Target, the Escherichia coli protein TraE: MEHGARLSTSRVMAIAFIFMSVLIVLSLSVNVIQGVNNYRLQNEQRTAVTPMGFNVPFAVSQNSADASYLQQMALSFIALRLNVSSETVDASHQALLQYIRPGAQNQMKVILAEEAKRIKNDNVNSAFFQTSVRVWPQYGRVEIHGVLKTWIGDSKPFTDIKHYILILKRENGVTWLDNFGETDDEKK

Starting binder, a nanobody: QVQLQESGGGLVQAGGSLRLSCTTSGFTFDPHLMSWFRQAPGEEREFVGAIDLRVGFTYYADSVKGRFTISRDNAKNTFYLQMNSLKTEDTAVYYCAAKLDDEPPFDPPGAYDYWGQGTQVTVSS

Here is the predicted structure of the unmutated complex.
Amino acid sequence: MEHGARLSTSRVMAIAFIFMSVLIVLSLSVNVIQGVNNYRLQNEQRTAVTPMGFNVPFAVSQNSADASYLQQMALSFIALRLNVSSETVDASHQALLQYIRPGAQNQMKVILAEEAKRIKNDNVNSAFFQTSVRVWPQYGRVEIHGVLKTWIGDSKPFTDIKHYILILKRENGVTWLDNFGETDDEKK
Amino acid sequence: QVQLQESGGGLVQAGGSLRLSCTTSGFTFDPHLMSWFRQAPGEEREFVGAIDLRVGFTYYADSVKGRFTISRDNAKNTFYLQMNSLKTEDTAVYYCAAKLDDEPPFDPPGAYDYWGQGTQVTVSS
């Protein structure tokens, strides 16, 4: 009587131990899978930088993402300023001014107005074709080398090798174009 | 030979202003970058700010941004550091430095080719 009951109790304990062991193994497996997924999700979110999302607080968070973002923004600013015609220059400059700090807009408006006047008076068309880009994310510095083709009226295009330096700053999730300058070739 | 000479240092009360000058000389001296550094007693030289002479761009350390301004004389022989809203933490020897090229990085002292002797700035409470 007690011997049979002790065997039955022993079998129940063995089944319970096996059941608990299986549950422990399943729980550890789920934890490992969740840990791997969390790591992958963190990496994917950290690298998700969209150029079309510029001027949103979430768009830029990491140095490698910052470098790709800075490059694409700088190329867009180059296009707005250099890929122009007498018919398009006002719209392009208006778009560019949205990225200029309020305190610097009056000075930039004067510069762009003089530039637009020359483009309209001489019926200028221009297009820039980059050949290389270098980025220093710590400085918000983007150096762009390329070829500027310029048509004055109906003439054949002039072709110039151009070097530009742009400084971009992120503040409160907004990206500003702080500087846009041309320089000569590197001298050695 | 190339020479850099700082001037304009002195004693000033906290919240005050001071303007440092760096005068350059030399027949062939054509640097692409001019910078200010500072060194407090017992510390390493710290980058303060720079001006890129090819494009006119300025750079500042976060600790001084909005308070300090770098500029140059139109004759290009004198560079200035305008220091406003001075704090006791700004007490240091200030150095002018020149870099022949304008390629980053700008904050390591070892990137610079020429140095001045330094001028003392003391900010009292």
């Amino acid at each position: 009587m007690e011997h049979g009951a002790r065997l039955s109790t022993s079998r129940v304990m063995a089944i319970a131990f096996i059941f608990m062991s299986v549950l422990i193994v399943l729980s550890l497996s789920v934890n490992v899978i969740q840990g791997v997924n969390n790591y992958r999700l963190q990496n994917e979110q950290r690298t998700a930088v969209t150029p079309m999302g510029f001027n949103v607080p979430f768009a830029v968070s990491q140095n490698s993402a910052d470098a790709s973002y800075l490059q694409q923004m700088a190329l867009s600013f180059i296009a707005l300023r250099l890929n122009v015609s007498s018919e398009t220059v006002d719209a392009s400059h208006q778009a560019l001014l949205q990225y200029i700090r309020p305190g610097a807009q009056n000075q930039m408006k004067v510069i762009l107005a003089e530039e637009a006047k020359r483009i309209k008076n001489d019926n200028v068309n221009s297009a820039f074709f980059q050949t290389s880009v270098r980025v220093w994310p710590q400085y918000g510095r983007v150096e762009i080398h390329g070829v500027l083709k310029t048509w004055i009226g109906d003439s054949k295009p002039f072709t110039d090798i151009k070097h530009y330096i742009l400084i971009l700053k992120r503040e409160n999730g907004v990206t500003w174009l702080d500087n846009f300058g041309e320089t000569d070739d590197e001298k050695k | 030979q190339v020479q850099l000479q700082e001037s304009g240092g002195g004693l000033v009360q906290a919240g005050g202003s001071l303007r440092l000058s760096c005068t350059t000389s030399g027949f062939t001296f054509d640097p692409h970058l001019m910078s200010w550094f500072r060194q407090a007693p017992g510390e390493e030289r710290e980058f303060v700010g720079a001006i890129d002479l090819r494009v006119g761009f300025t750079y500042y350390a976060d600790s001084v941004k909005g308070r300090f301004t770098i500029s140059r004389d139109n004759a290009k022989n004198t560079f200035y550091l305008q220091m406003n809203s001075l704090k006791t933490e700004d007490t240091a020897v200030y150095y002018c430095a020149a870099k022949l090229d304008d390629e980053p990085p700008f904050d390591p002292p070892g990137a610079y080719d020429y140095w001045g002797q330094g001028t003392q700035v003391t900010v009292s409470s």

The site comprised target strands bearing W136, R141, I165, I167 and N179 to T183, together with Y139 on a helix. The nanobody reached it through its CDR2 and CDR3 loops. Numbering is sequential along each chain and follows no antibody scheme.

All structures and binding effects were computed, not measured. Mutations were made in the binder, each design building on the best one so far, called the baseline.

## Design 1: R54H

In CDR2, R54 lay against target T183 and hydrogen-bonded to it. With R54H, predicted affinity fell below the baseline. No reliable pose emerged, so histidine's shorter reach was only a possible cause.

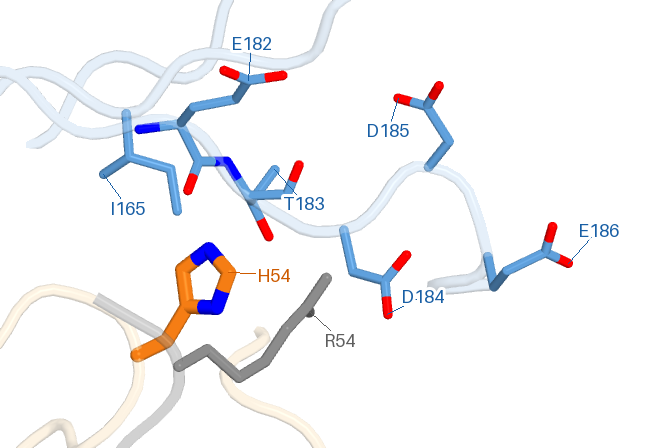
R54H near target T183 and E186, with the old side chain gray, the new one orange and target residues blue. Only one of the repeated predictions is pictured each time, with dashes for its possible hydrogen bonds; a bond that most other predictions lack is treated as absent in the text.

## Design 2: F57H+P104F+D107L

F57 in CDR2 covered target I165, I167 and N179 to G181. In CDR3, P104 rested on target W136, Y139 and R141, and D107 hydrogen-bonded to Y139. Applied to the baseline, the mutations strongly disfavored modelled binding. The pose was uncertain, and no single change could be blamed.

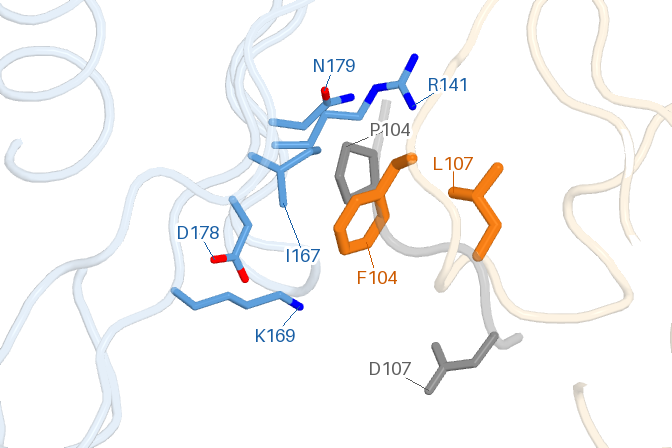
P104F and D107L with target R141, I167 and N179.

## Design 3: R54T+F106W+D107H

R54 contacted target T183, while F106 and D107 in CDR3 held target Y139 through packing and hydrogen bonds. This variant was expected to bind far worse than the baseline. Its contacts were unresolved, but disturbing both loops at once may have been costly.

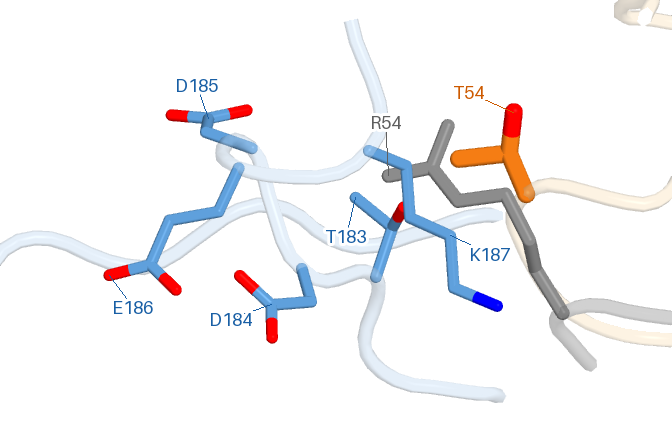
R54T beside target T183 to K187.

## Design 4: F106Y

F106 leaned on target Y139 and made a backbone hydrogen bond to it. In the model, F106Y engaged the target about as strongly as the baseline did, and it was not kept. Tyrosine preserved both contacts and added a hydrogen bond to target R141, whose benefit may have been offset by the cost of shedding water.

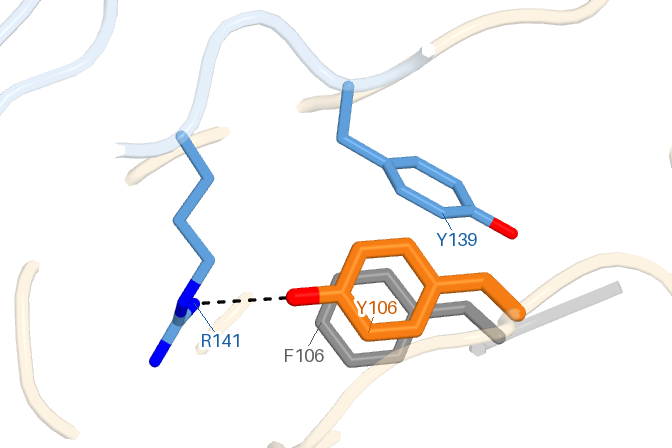
F106Y with target Y139 and R141.

## Design 5: R54K+P104F+F106L

R54 met target T183, P104 sat among target W136, Y139 and R141, and F106 also touched Y139. Placed in the baseline, these mutations shifted predicted binding sharply downward. No dependable pose showed why, although retaining charge at 54 and hydrophobicity at 106 was evidently insufficient.

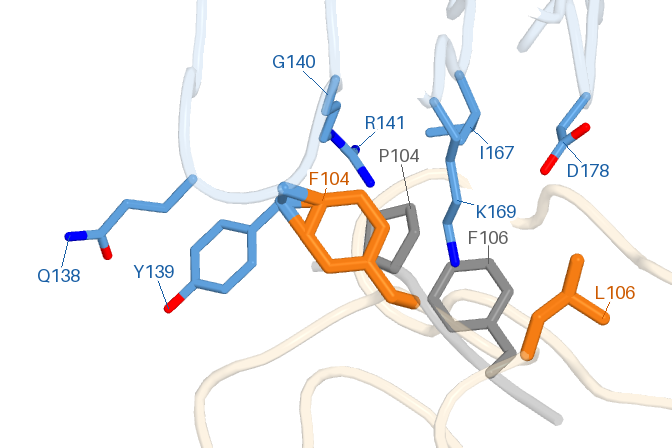
P104F and F106L with target Y139, R141 and I167.

## Design 6: P105T

P105 in CDR3 packed against target Y139. Computed affinity for P105T roughly matched the baseline, which was retained. Threonine only grazed Y139, and binder D102 lost its salt bridge to target R141. Binder H32 and R54 gained polar contacts with target E186, perhaps in compensation.

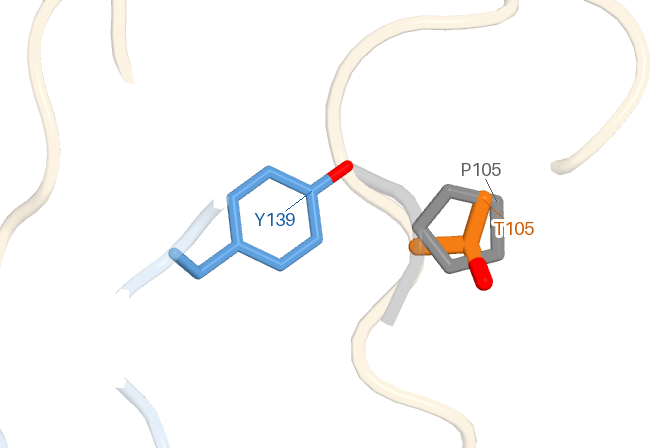
P105T beside target Y139.

## Design 7: D52E+V55H+F57W

In CDR2, D52 formed a salt bridge with target R141, V55 touched target I165, and F57 covered the patch around I165 and I167. The combination was predicted to disfavor binding heavily relative to the baseline. The binder found no clear placement, possibly because three larger side chains crowded the loop.

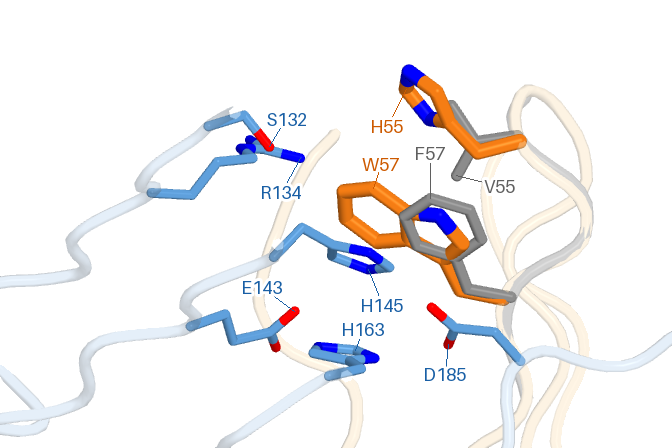
F57W and V55H with target R134, E143 and H163.

## Design 8: R54K+P105V+F106R

R54 hydrogen-bonded to target T183, and P105 and F106 both lay against target Y139. By prediction, the variant bound far worse than the baseline. A new positive charge near target R141 might have contributed, but there was no trustworthy pose to confirm it.

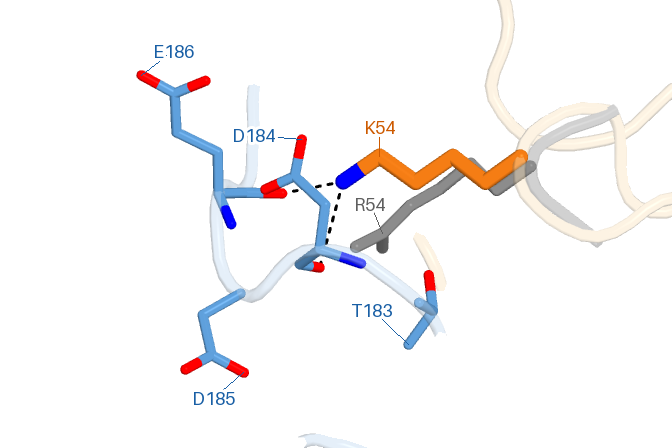
R54K beside target T183 to E186.

## Design 9: P104F

P104 nestled against target W136, Y139 and R141. As modelled, P104F engaged the target much less strongly than the baseline did. The pose was unreliable, but this mutation alone sufficed for a large loss. The loop as it then stood may have needed proline's compactness or its restraint on the backbone.

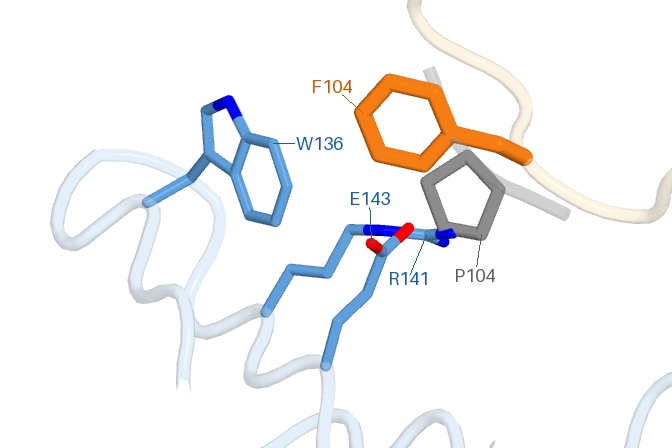
P104F with target W136, R141 and E143.

## Design 10: E103H+P104F+F106R

E103 in CDR3 formed a salt bridge with target R134, while P104 and F106 gathered around target Y139. Introducing the mutations into the baseline moved computed binding far in the unfavorable direction. Contacts could not be assigned. Losing an acid and adding a base near target arginines may have hurt, though P104F alone could account for the result.

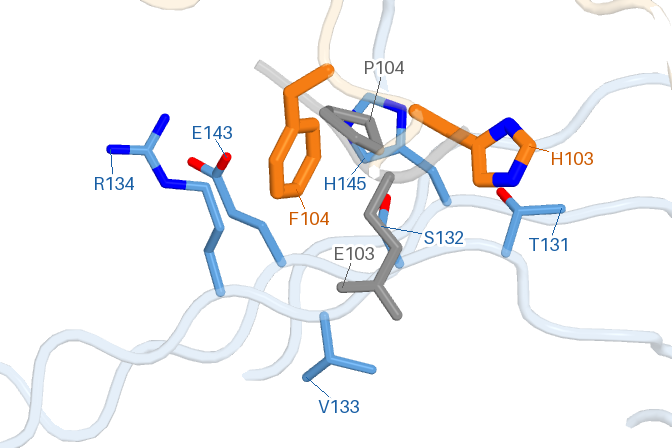
P104F and E103H with target R134, E143 and H145.

## Design 11: R54K+P104F+P105Y

R54 touched target T183, and the consecutive prolines P104 and P105 both touched target Y139. Predicted affinity dropped far below the baseline. No convincing pose was found; exchanging both prolines for bulky aromatics plausibly reshaped CDR3.

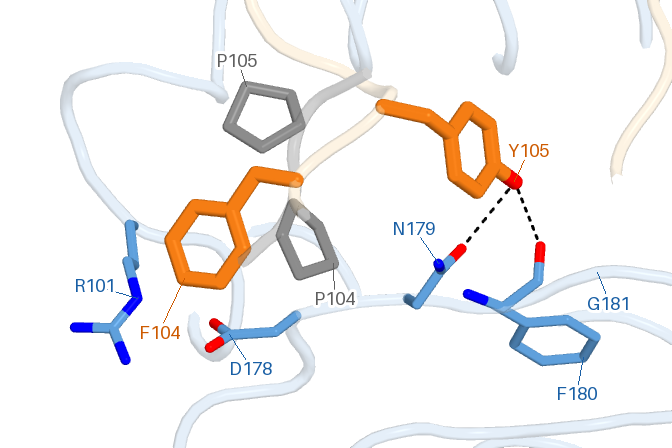
P104F and P105Y with target R101 and D178 to G181.

## Design 12: F57L

F57 spanned target I165, I167, N179, F180 and G181. Applied to the baseline, F57L disfavored modelled binding. Leucine reached only I167 and N179, suggesting that this strand surface called for the breadth of a phenyl ring as well as hydrophobicity.

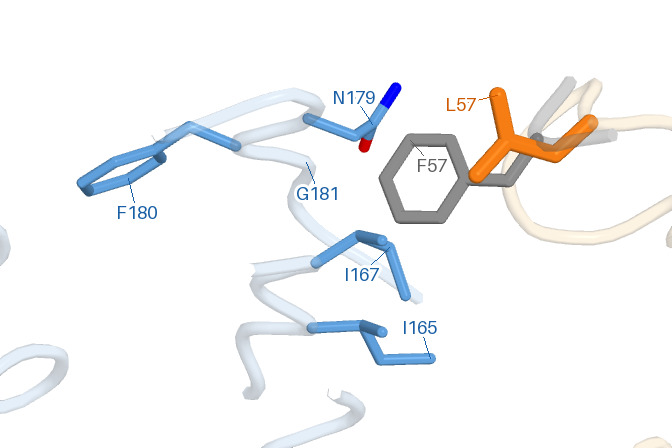
F57L with target I165, I167 and N179 to G181.

## Design 13: V55N

V55 made a nonpolar contact with target I165. V55N was expected to bind about as well as the baseline and was not adopted. Asparagine had no consistent partner, but the binder's pose also changed, so the tie did not show that the valine contact was dispensable.

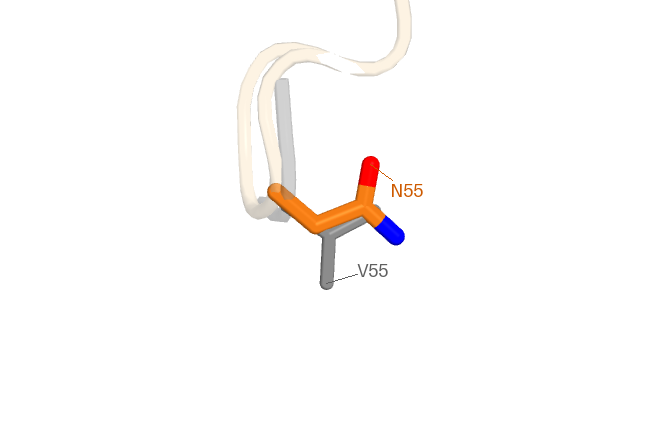
V55N, with the old binder superimposed on the new pose and no target residue near enough to draw.

## Design 14: D52E+D107E+G110E

D52 paired with target R141, D107 hydrogen-bonded to target Y139, and G110 in CDR3 had no stable contact. In the prediction, this variant engaged the target more strongly than the baseline did, and it became the new baseline.

E52 kept the salt bridge, while E107 kept its hydrogen bond and also packed against Y139. E110 found no steady partner, and binder V55 gained contact with target G181. Glutamate's extra methylene may have improved reach and packing without altering charge at 52 and 107, but no mutation was tested alone.

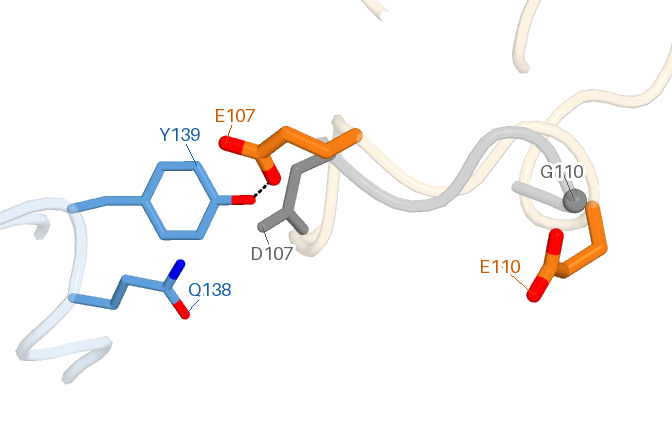
D107E and G110E with target Q138 and Y139.

## Design 15: P104F

In the new baseline, P104 still rested on target W136, Y139 and R141. Placed there, P104F shifted predicted binding unfavorably and was set aside. Phenylalanine touched the same residues, but binder R54, V55 and F57 lost packing against target T183, G181 and F180, respectively. Despite some gains elsewhere, the larger ring may have been accommodated at CDR2's expense.

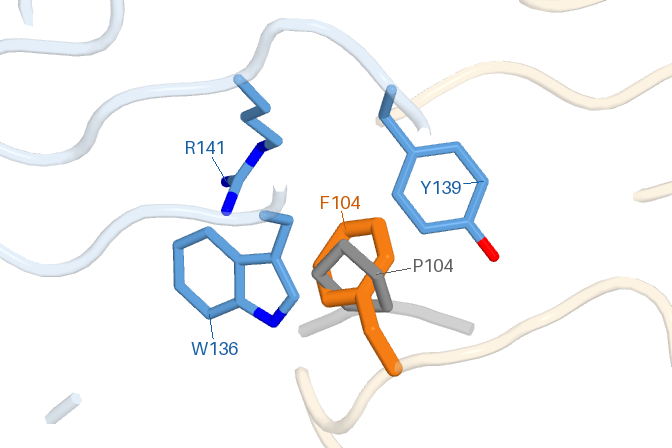
P104F with target W136, Y139 and R141.

## Design 16: L53G

L53 in CDR2 had no persistent contact with the target. With L53G, computed affinity decreased relative to the baseline. Glycine merely brushed target D184, while binder V55 and F57 lost contact with target G181, and F57 with F180 too. Leucine may have supported a loop shape that flexible glycine could not hold.

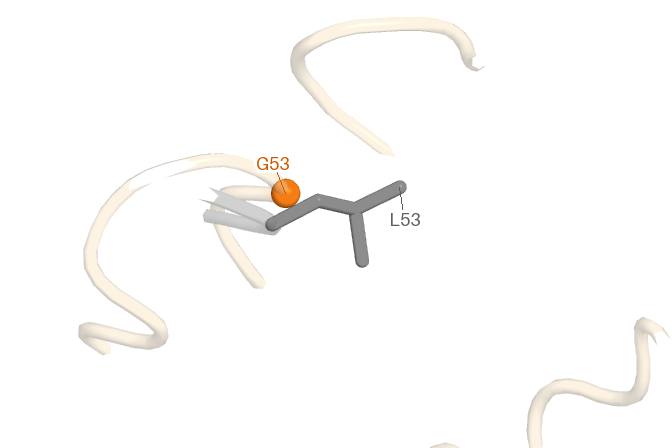
L53G, with no target residue near enough to draw.

## Design 17: L100V+P104F+F106P

L100 in CDR3 lacked a steady target contact. P104 met target W136, Y139 and R141, and F106 packed and hydrogen-bonded with Y139. Applied to the baseline, the mutations slightly favored predicted binding and were carried forward.

F104 took over proline's partners, P106 touched Y139 without the backbone hydrogen bond, and V100 made no regular contact. Binder Y59 gained packing against target R141 and I167, whereas binder D102 lost its bonds to R141. Since P104F alone had been unfavorable, one or both accompanying mutations probably compensated, perhaps by reshaping the loop around the ring.

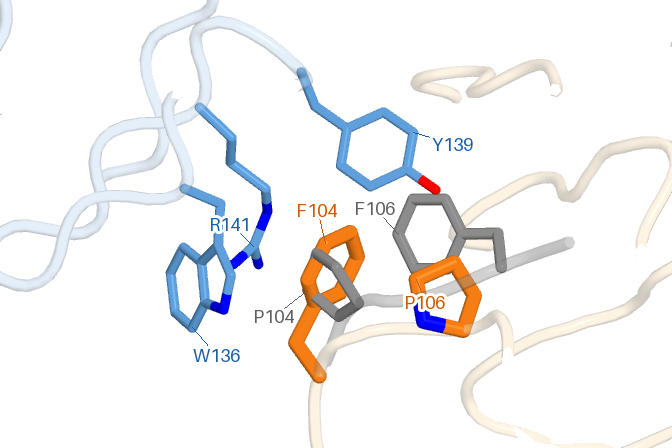
P104F and F106P with target W136, Y139 and R141.

## Design 18: H32Y

H32 in CDR1 made no lasting contact with the target. H32Y was predicted to bind better than the baseline and was kept. Tyrosine only skimmed target R141, so the contacts did not explain the gain.

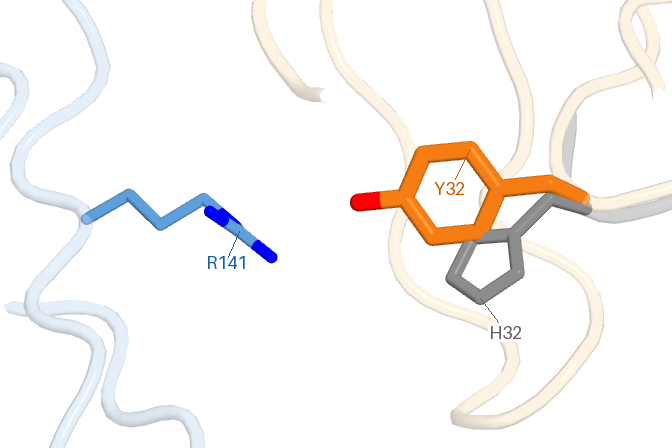
H32Y with target R141.

## Design 19: E52Q+V55I+Y59Q

E52 formed the salt bridge to target R141, and V55 touched target I165 and G181. Y59, also in CDR2, lay against target Y139, R141 and I167 and hydrogen-bonded to R141. As computed, the variant engaged the target far less strongly than the baseline did. No credible pose remained; removing both an acid and an aromatic ring from around R141 was a plausible cause, though V55I could not be excluded.

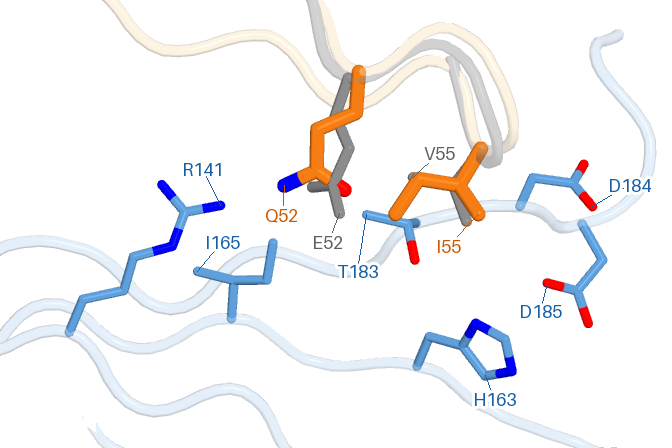
V55I and E52Q with target R141, I165 and T183.

## The resulting binder

Design 18 was the best overall, with predicted binding far better than the start. It carried H32Y+D52E+L100V+P104F+F106P+D107E+G110E.

Its sequence: QVQLQESGGGLVQAGGSLRLSCTTSGFTFDPYLMSWFRQAPGEEREFVGAIELRVGFTYYADSVKGRFTISRDNAKNTFYLQMNSLKTEDTAVYYCAAKVDDEFPPEPPEAYDYWGQGTQVTVSS

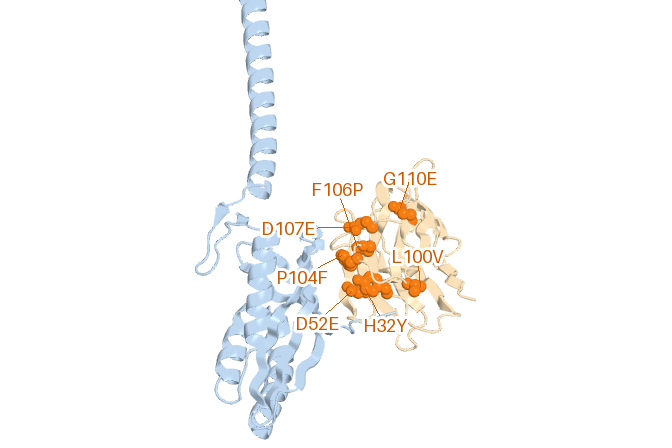
The whole final complex, with the target pale blue, the binder pale orange and side chains that differ from the start as orange spheres.

The predictions favored a binder that surrounded target R141 and Y139. R141 was served by an acid at binder position 52 and a tyrosine at 59, and Y139 by a ring at 106 and a hydrogen-bonding acid at 107. Both acids were glutamates in the best design. The target's I165 and I167 patch suited phenylalanine at 57, with valine beside it at 55. Arginine at 54 reached target T183 and formed a salt bridge with E186, and tyrosine at 32 was preferred for reasons that remained unclear.

The predictions argued against leucine at 57, histidine at 54, glycine at 53 and combinations that stripped R141 of its partners. Position 104 depended on its neighbors: proline was favored while F106 and L100 remained, and phenylalanine was accepted only together with L100V+F106P.